Peptide deformylase removes the formyl group from the start of newly made bacterial proteins, and the target here was the enzyme from Roseobacteraceae.

Target sequence: MAGVRSMIRTMREILTILEHPHPCLRTVCAPAKGEVNGLIRGMFDAMYRAPGRGLAAPQVGEPIRLFVMDPSWRDGLPDPRVFVNPEIVARQGHQVNEEACLSIPGTTRRLERARRVVLAYDGRNGRRQESFEGFVAAIVQHEVDHLDGVLILDHPQAA

Starting minibinder sequence: PTPKQITVQQLRKAAAEKDYIRLAAIMQDVVDGDLSSSFVFRLADQAVDLLEDNEVDDKDLTKEEQKALIELLKNADKVENEDLEEKLN

Predicted complex (target, then binder):
Amino acid sequence: MAGVRSMIRTMREILTILEHPHPCLRTVCAPAKGEVNGLIRGMFDAMYRAPGRGLAAPQVGEPIRLFVMDPSWRDGLPDPRVFVNPEIVARQGHQVNEEACLSIPGTTRRLERARRVVLAYDGRNGRRQESFEGFVAAIVQHEVDHLDGVLILDHPQAA
Amino acid sequence: PTPKQITVQQLRKAAAEKDYIRLAAIMQDVVDGDLSSSFVFRLADQAVDLLEDNEVDDKDLTKEEQKALIELLKNADKVENEDLEEKLN
């Protein structure tokens, strides 16, 4: 049974963001099962400290299909979101964005992404679908790539 | 001072005095009471921070203190999970 000190350390653990070429970043992640709330809290803390707008569980050493994002917190409009067992079920249109990755410091890539995506995920009351467009859609595609072991380095440079 | 301000003062005082039986009792009353979930979450978070600041170690605790703090930490974890569940999609 965990003691007081161990429990405090677990509740206050600062997650380390793993850097390329760490092998966890290339893992095709397994479905998330059971309680993930402690991990989610740690992932948000890591994302905000970095700072970033999205973070996938394999980036902190947990190869499960889970990511968090907050696309607008740096603009003073925090909107934390959590996606459990996400799957992109539709893609429409095109856009090009400059993307960086917390796991590949100092690197940016111009990538083509779908302009709009429909994401299925496990919600509070069952499986849900939600549409994302533009910049936020790019974050969603970036983070879902991580769950399949795909990095921005794997994409062709856009013009 | 408001009842919320008094509760915060009592929590901080118990932590400063390392009165962990009282600290846990205050937190249990808060969890069992009628205060808003957001306030209960912030107070639980603060309680854990105060324990971390005190560098609490099981070897320095009585069995009664250890049991009380384990219960406090379980309550804090439960409150955090409930707050997180309110934020889930």

The site ran from a target helix bearing Val4, Met7, Ile8, Met11 and Arg12, across another bearing Asn37, Ile40 and Arg41, to the strands and loops around Val82 and Arg124. The binder met it with its third and fourth helices and the loop between them. All structures and binding outcomes were computational estimates, and none was measured. Each step altered the template, meaning the best design up to that point.

The first step, D45M/L84I, gave a complex predicted to be far tighter than the starting one. Binder Asp45 had formed a salt bridge with target Arg12. Methionine kept the backbone hydrogen bond to that residue and lay against the target's Phe44, Asp45 and Tyr48, while binder Ile84 added target Arg41 to the leucine's contacts with Asn37 and Ile40. Covering aromatic surface probably helped, although neither change was tried alone. This variant became the template.

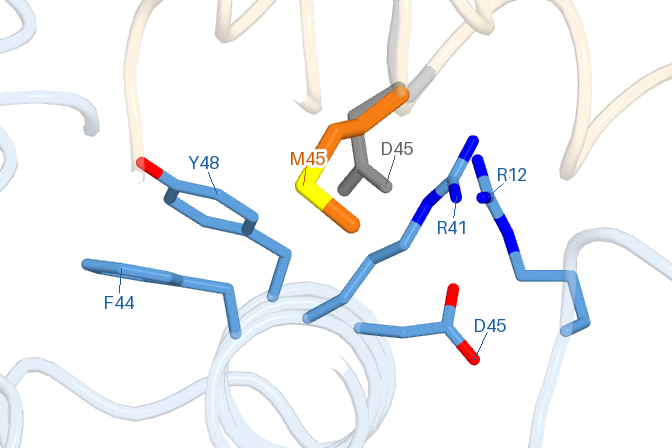
D45M is shown near target Arg12, Phe44, Asp45 and Tyr48, with the old binder laid onto the new pose, the old side chain gray, the new one orange and target residues blue. Here and below, any dashes link polar atoms that lie close in one sampled model; the text follows the consensus of the predictions, so the two can differ.

For F41I/D49V, predicted affinity was severely compromised, and no reliable complex could be modelled. In the template, binder Phe41 rested on target Phe44 and Pro80, and binder Asp49 paired with target Arg12 and Arg49. Losing the ring, the charge or both may have been responsible.

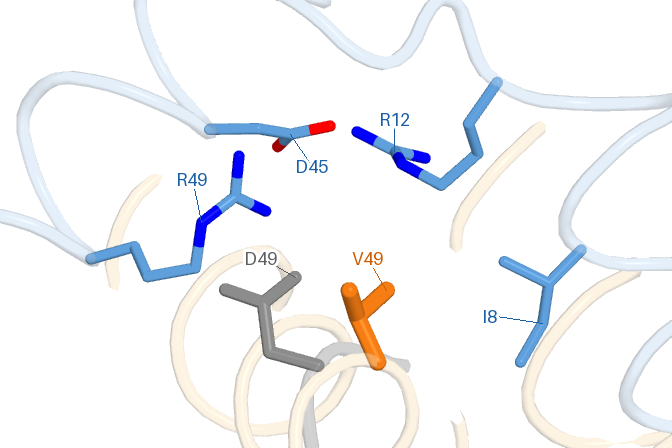
D49V is shown with target Ile8, Arg12, Asp45 and Arg49.

Variant L73N/E85K behaved in the calculations as a much poorer binder, with no dependable placement. Binder Leu73 had sat among target Val4, Met7, Ile8 and Met11, a nonpolar patch that would offer an amide little in exchange for its lost water. The other change replaced binder Glu85, a hydrogen-bond partner of target Asn37.

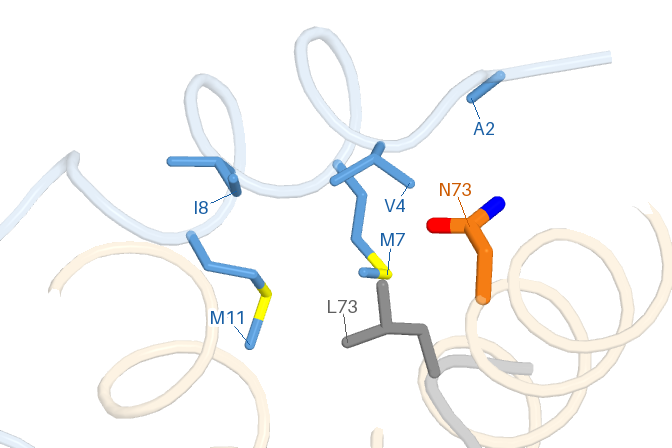
L73N is shown among target Val4, Met7, Ile8 and Met11.

L69F/E80H appeared highly detrimental to modelled binding and left the binder's position uncertain. Binder Leu69 had touched target Val4, and binder Glu80 had formed salt bridges with target Arg12 and Arg41. A mostly neutral histidine would be a poor substitute between arginines, and the phenyl ring may have been too bulky.

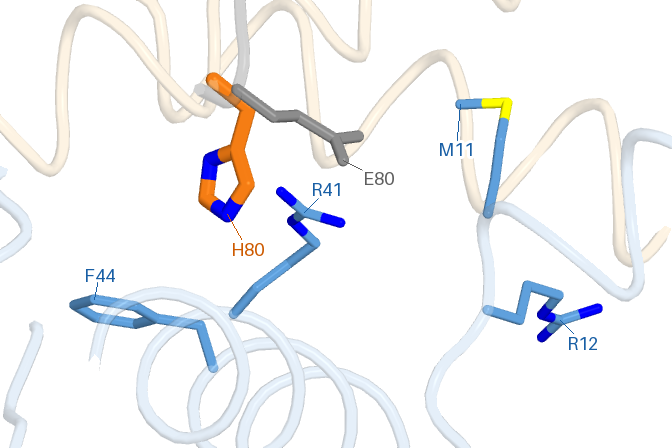
E80H is shown with target Met11, Arg12, Arg41 and Phe44.

Versus the template, R42E/L73R was predicted to bind far worse, and it yielded no trustworthy structure. Binder Arg42 had lain along target Tyr48, Trp73 and Pro78, which a shorter, acidic side chain might cover poorly. Arginine at binder position 73 would also bring charge into the nonpolar patch around target Met7 and Ile8.

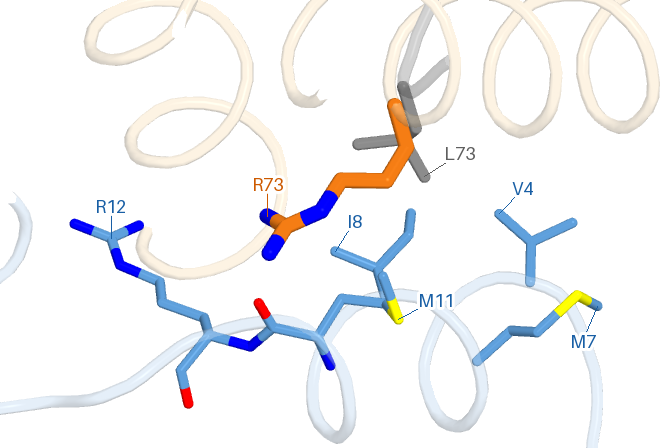
L73R is shown with target Val4, Met7, Ile8, Met11 and Arg12.

The complex bearing I70E/E80D was expected to be much looser than the template's, and its geometry was unresolved. Binder Ile70 had given target Met7 a hydrophobic partner. Aspartate at binder position 80 preserved the charge but perhaps lacked the reach for target Arg12 and Arg41, though either change could account for the result.

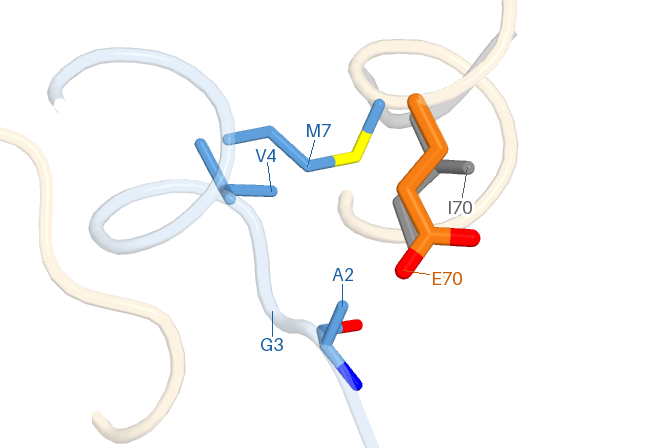
I70E is laid onto the template's pose beside target Gly3, Val4 and Met7.

For D57K/I84V, computed affinity fell sharply, and no convincing arrangement emerged. Binder Asp57 had paired with target Arg5, so lysine presumably turned attraction into repulsion. Valine at binder position 84 also offered less surface to target Asn37, Ile40 and Arg41.

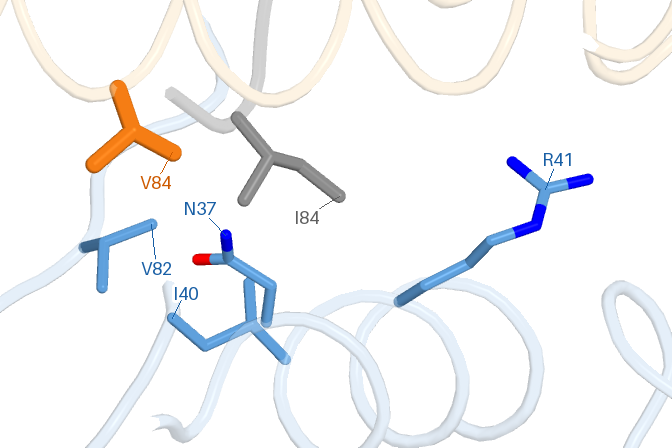
I84V is shown with target Asn37, Ile40, Arg41 and Val82.

Variant M45E/V56Y was modelled as a badly compromised binder that could not be placed with confidence. Glutamate would return negative charge to where binder Met45 covered the target's Phe44, Tyr48 and acidic Asp45. Binder Val56 had only grazed target Val4 and Arg5, and whether tyrosine fitted there was unclear.

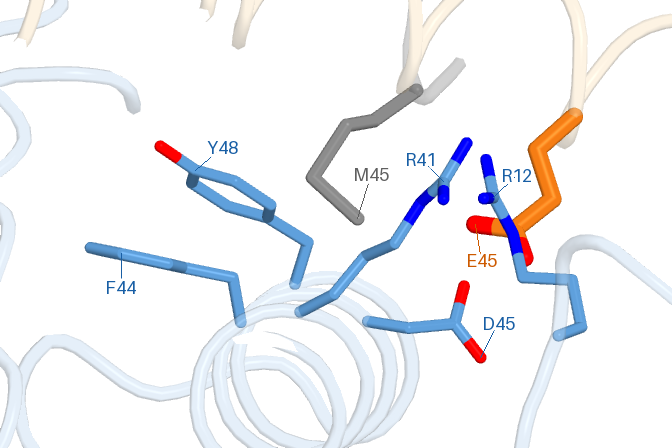
M45E is laid onto the template's pose near target Arg12, Phe44, Asp45 and Tyr48.

M45R/E80K appeared very damaging to predicted binding, again without a reliable complex. Binder Met45 and Glu80 had both contacted target Arg12, and the glutamate had also paired with target Arg41. Positive side chains in their place were probably repelled by those arginines.

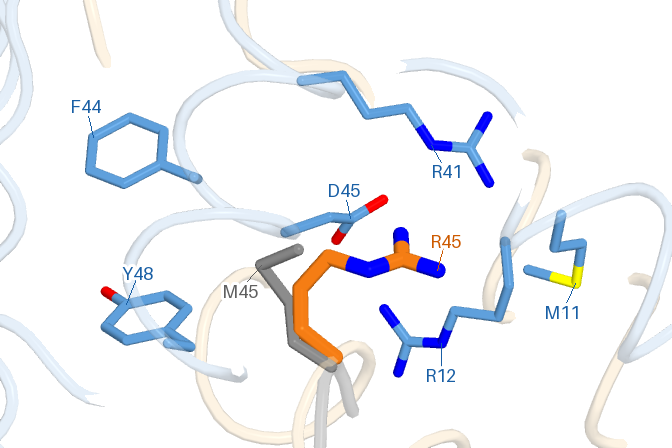
M45R is shown with target Arg12, Arg41, Phe44, Asp45 and Tyr48.

Compared with the template, A44Q/D58L was computed to bind far worse, and its docking remained uncertain. Binder Asp58 had hydrogen-bonded to the backbone of target Val4 and Arg5. A carboxylate suits the exposed amide groups at the start of a helix, whereas a leucine side chain cannot bond to them. Binder Ala44 had scarcely reached target Arg12, so its contacts explained little.

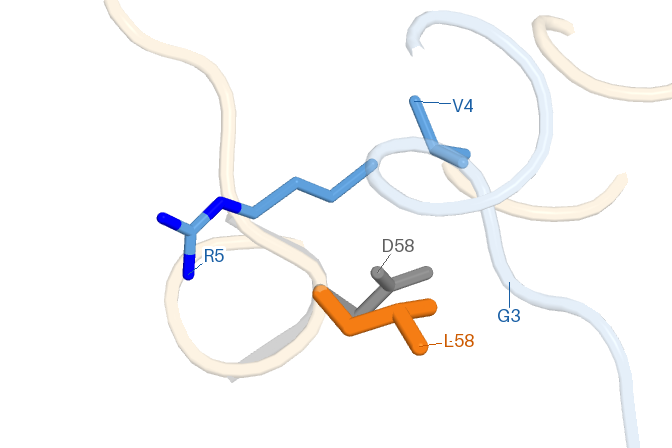
D58L is laid onto the template's pose beside target Gly3, Val4 and Arg5.

V56Y/I84D was evaluated next, and the prediction was strongly unfavorable, with no credible bound structure. Aspartate at binder position 84 would withdraw nonpolar contact from target Ile40, a loss that nearby target Arg41 might not offset. Tyrosine at binder position 56 again came with another change, leaving its own effect unknown.

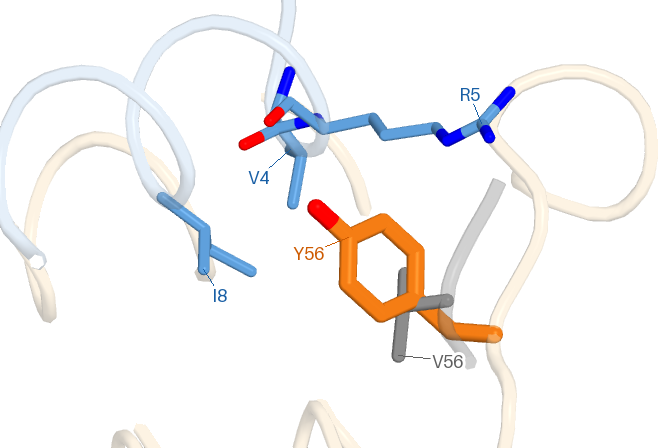
V56Y is laid onto the template's pose near target Val4, Arg5 and Ile8.

With D77K/N81W, the complex was predicted to be far looser than with the template. Binder Trp81 reached target Ile40, Arg81 and Val82, but gave up the asparagine's hydrogen bond to target Arg41. Binder Lys77 lost the aspartate's salt bridge to that arginine and most of its contact with target Met11. Elsewhere, binder Glu52 replaced Glu80 in pairing with target Arg12. The new contacts apparently did not repay the disrupted polar network.

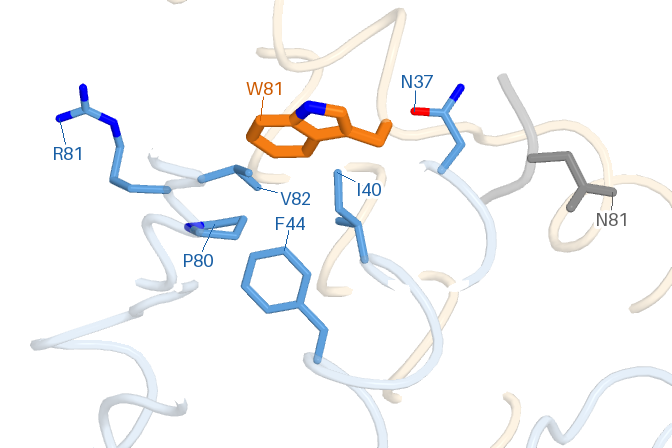
N81W is shown near target Ile40, Arg81 and Val82, with the old binder laid onto the new pose.

For E52D/D77A, modelled affinity was greatly reduced. Binder Asp52 still met target Ile8, but binder Ala77 only brushed target Met11 and could not pair with Arg41. Hydrogen bonds from binder Asn81 to target Arg41 and from binder Glu85 to target Asn37 also disappeared. This again suggested a role for binder Asp77, without isolating it.

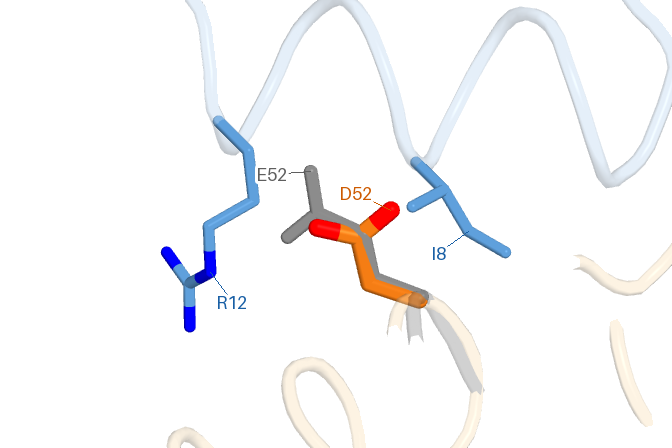
E52D is shown beside target Ile8 and Arg12, with the old binder laid onto the new pose.

Variant K74R/L88G behaved as a far weaker binder in the prediction, with no well-defined pose. Binder Lys74 had hardly engaged target Met7, whereas binder Leu88 had leaned on target Ile40 and shared a backbone hydrogen bond with target Arg124. Glycine, which removes the side chain and tends to loosen helices, was the likelier cause.

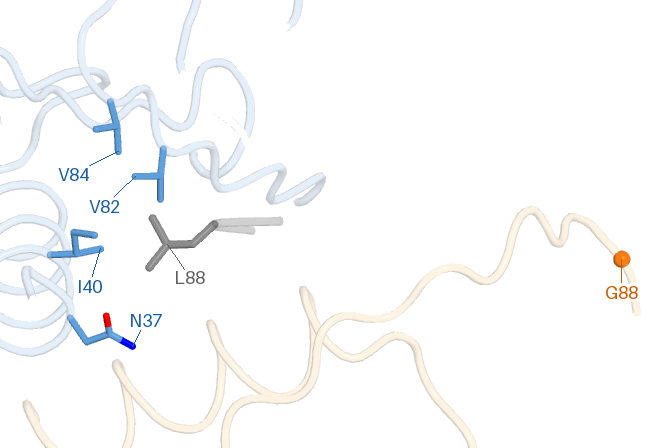
L88G is laid onto the template's pose near target Asn37, Ile40, Val82 and Val84.

D49W/D77M appeared detrimental to computed binding, though less so than the preceding changes. Binder Trp49 spread over target Arg12, Asp45, Tyr48 and Arg49 and hydrogen-bonded to that aspartate, but forfeited the salt bridges to the arginines. Binder Met77 retained contact with target Met11 while losing the bridge to Arg41. Added packing may have partly compensated for the missing charge pairs, but the template was kept.

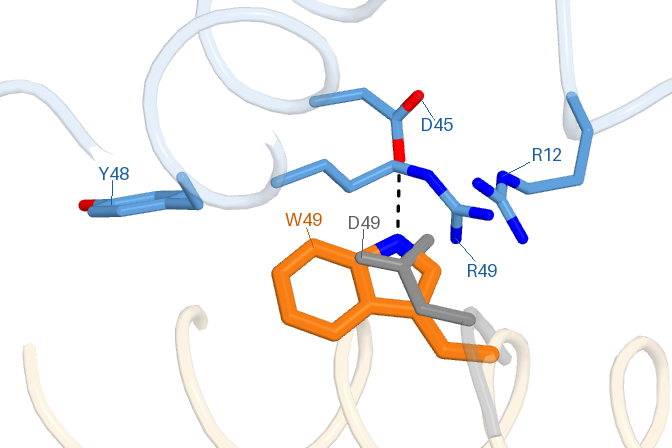
D49W is shown with target Arg12, Asp45, Tyr48 and Arg49.

Versus the template, K4V/R42F was predicted to bind far better. Binder Phe42 met the same target residues as the arginine had, Tyr48, Trp73 and Pro78, and an uncharged ring plausibly suited these cyclic side chains better. Binder Lys4 had merely skimmed target Gly76, whereas valine settled against target Pro78, and binder Thr2 and Gln5 now engaged that glycine. Both changes were carried forward, their separate contributions unknown.

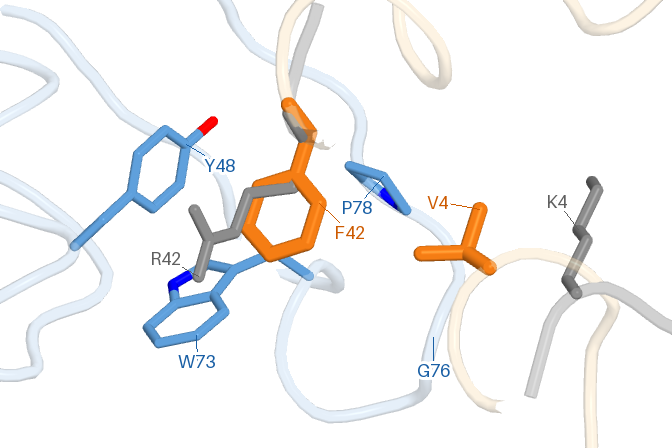
R42F and K4V are shown with target Tyr48, Trp73, Gly76 and Pro78.

E52Y/K87L was evaluated on the new template, and the prediction was favorable. Binder Glu52 had touched target Ile8 and paired with Arg49, but lay near the like charge of target Asp45. Tyrosine instead covered target Ile8, Arg9, Arg12 and Ile14 and hydrogen-bonded to Arg9. Binder Leu87 added target Phe44 and Pro80 to the lysine's contact with Val82. Broader packing probably outweighed the lost salt bridge, and this variant became the template.

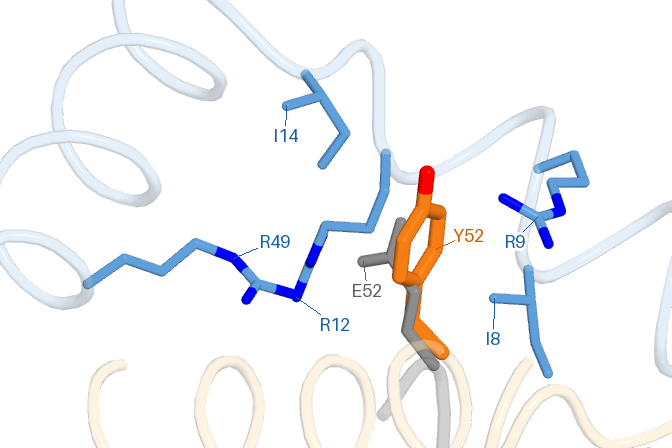
E52Y is shown with target Ile8, Arg9, Arg12, Ile14 and Arg49.

The complex bearing F39S/N89Q was expected to be about as tight as the template's. Binder Gln89 preserved the asparagine's contacts with target Arg124 and Arg128, whose hydrogen bonds used the binder's backbone. Binder Ser39 lost most of the phenylalanine's contact with target Leu77 and Pro78, suggesting that this packing contributed little. Neither change was retained.

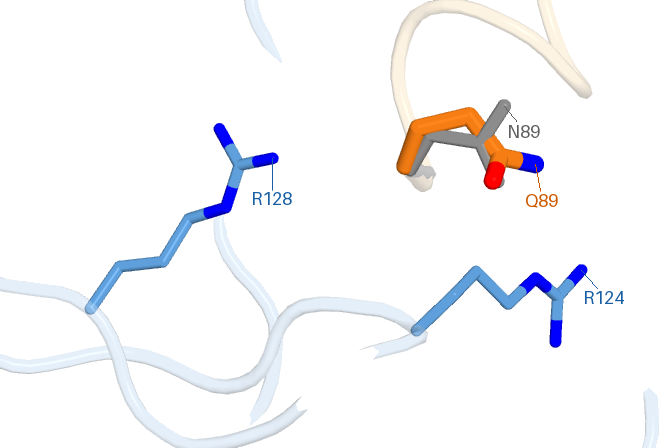
N89Q is shown with target Arg124 and Arg128.

The best design of the series carried K4V/R42F/D45M/E52Y/L84I/K87L. It had a confidently modelled interface and was predicted to bind far better than the start.

Final sequence: PTPVQITVQQLRKAAAEKDYIRLAAIMQDVVDGDLSSSFVFFLAMQAVDLLYDNEVDDKDLTKEEQKALIELLKNADKVENEDIEELLN

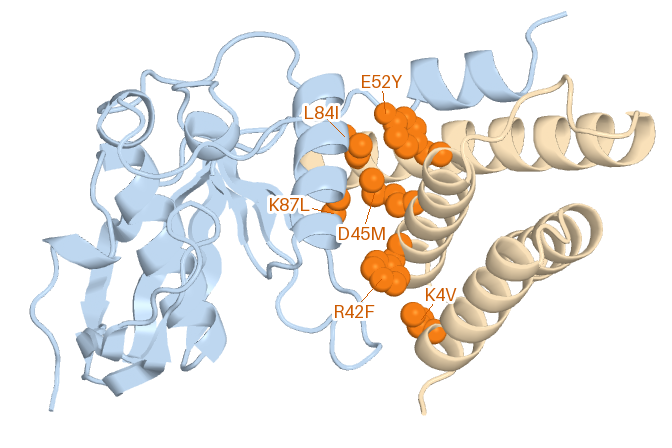
The whole final complex is shown with the target pale blue, the binder pale orange and the side chains that differ from the start as orange spheres.

The predictions favored broad nonpolar contact supported by acidic partners for the target's arginines, although paired changes made each residue's role an inference. On the binder, they favored Met45 and Phe42 against the target's aromatic surface of Phe44, Tyr48 and Trp73, Val4 against target Pro78, and Leu73 and Tyr52 along the target helix bearing Ile8. Aliphatic side chains at binder positions 84, 87 and 88 suited the region of target Ile40 and Val82.

They also favored keeping binder Asp49, Asp57, Asp77 and Glu80 opposite the target's arginines, and binder Asp58 at the backbone of target Val4 and Arg5. Binder positions 39 and 89 tolerated the changes tried. The changes to avoid were those that put polar or charged groups on the nonpolar patches at binder positions 45, 70, 73 and 84, trimmed the side chains at 41, 84 or 88, or traded those acidic contacts for bulk or positive charge.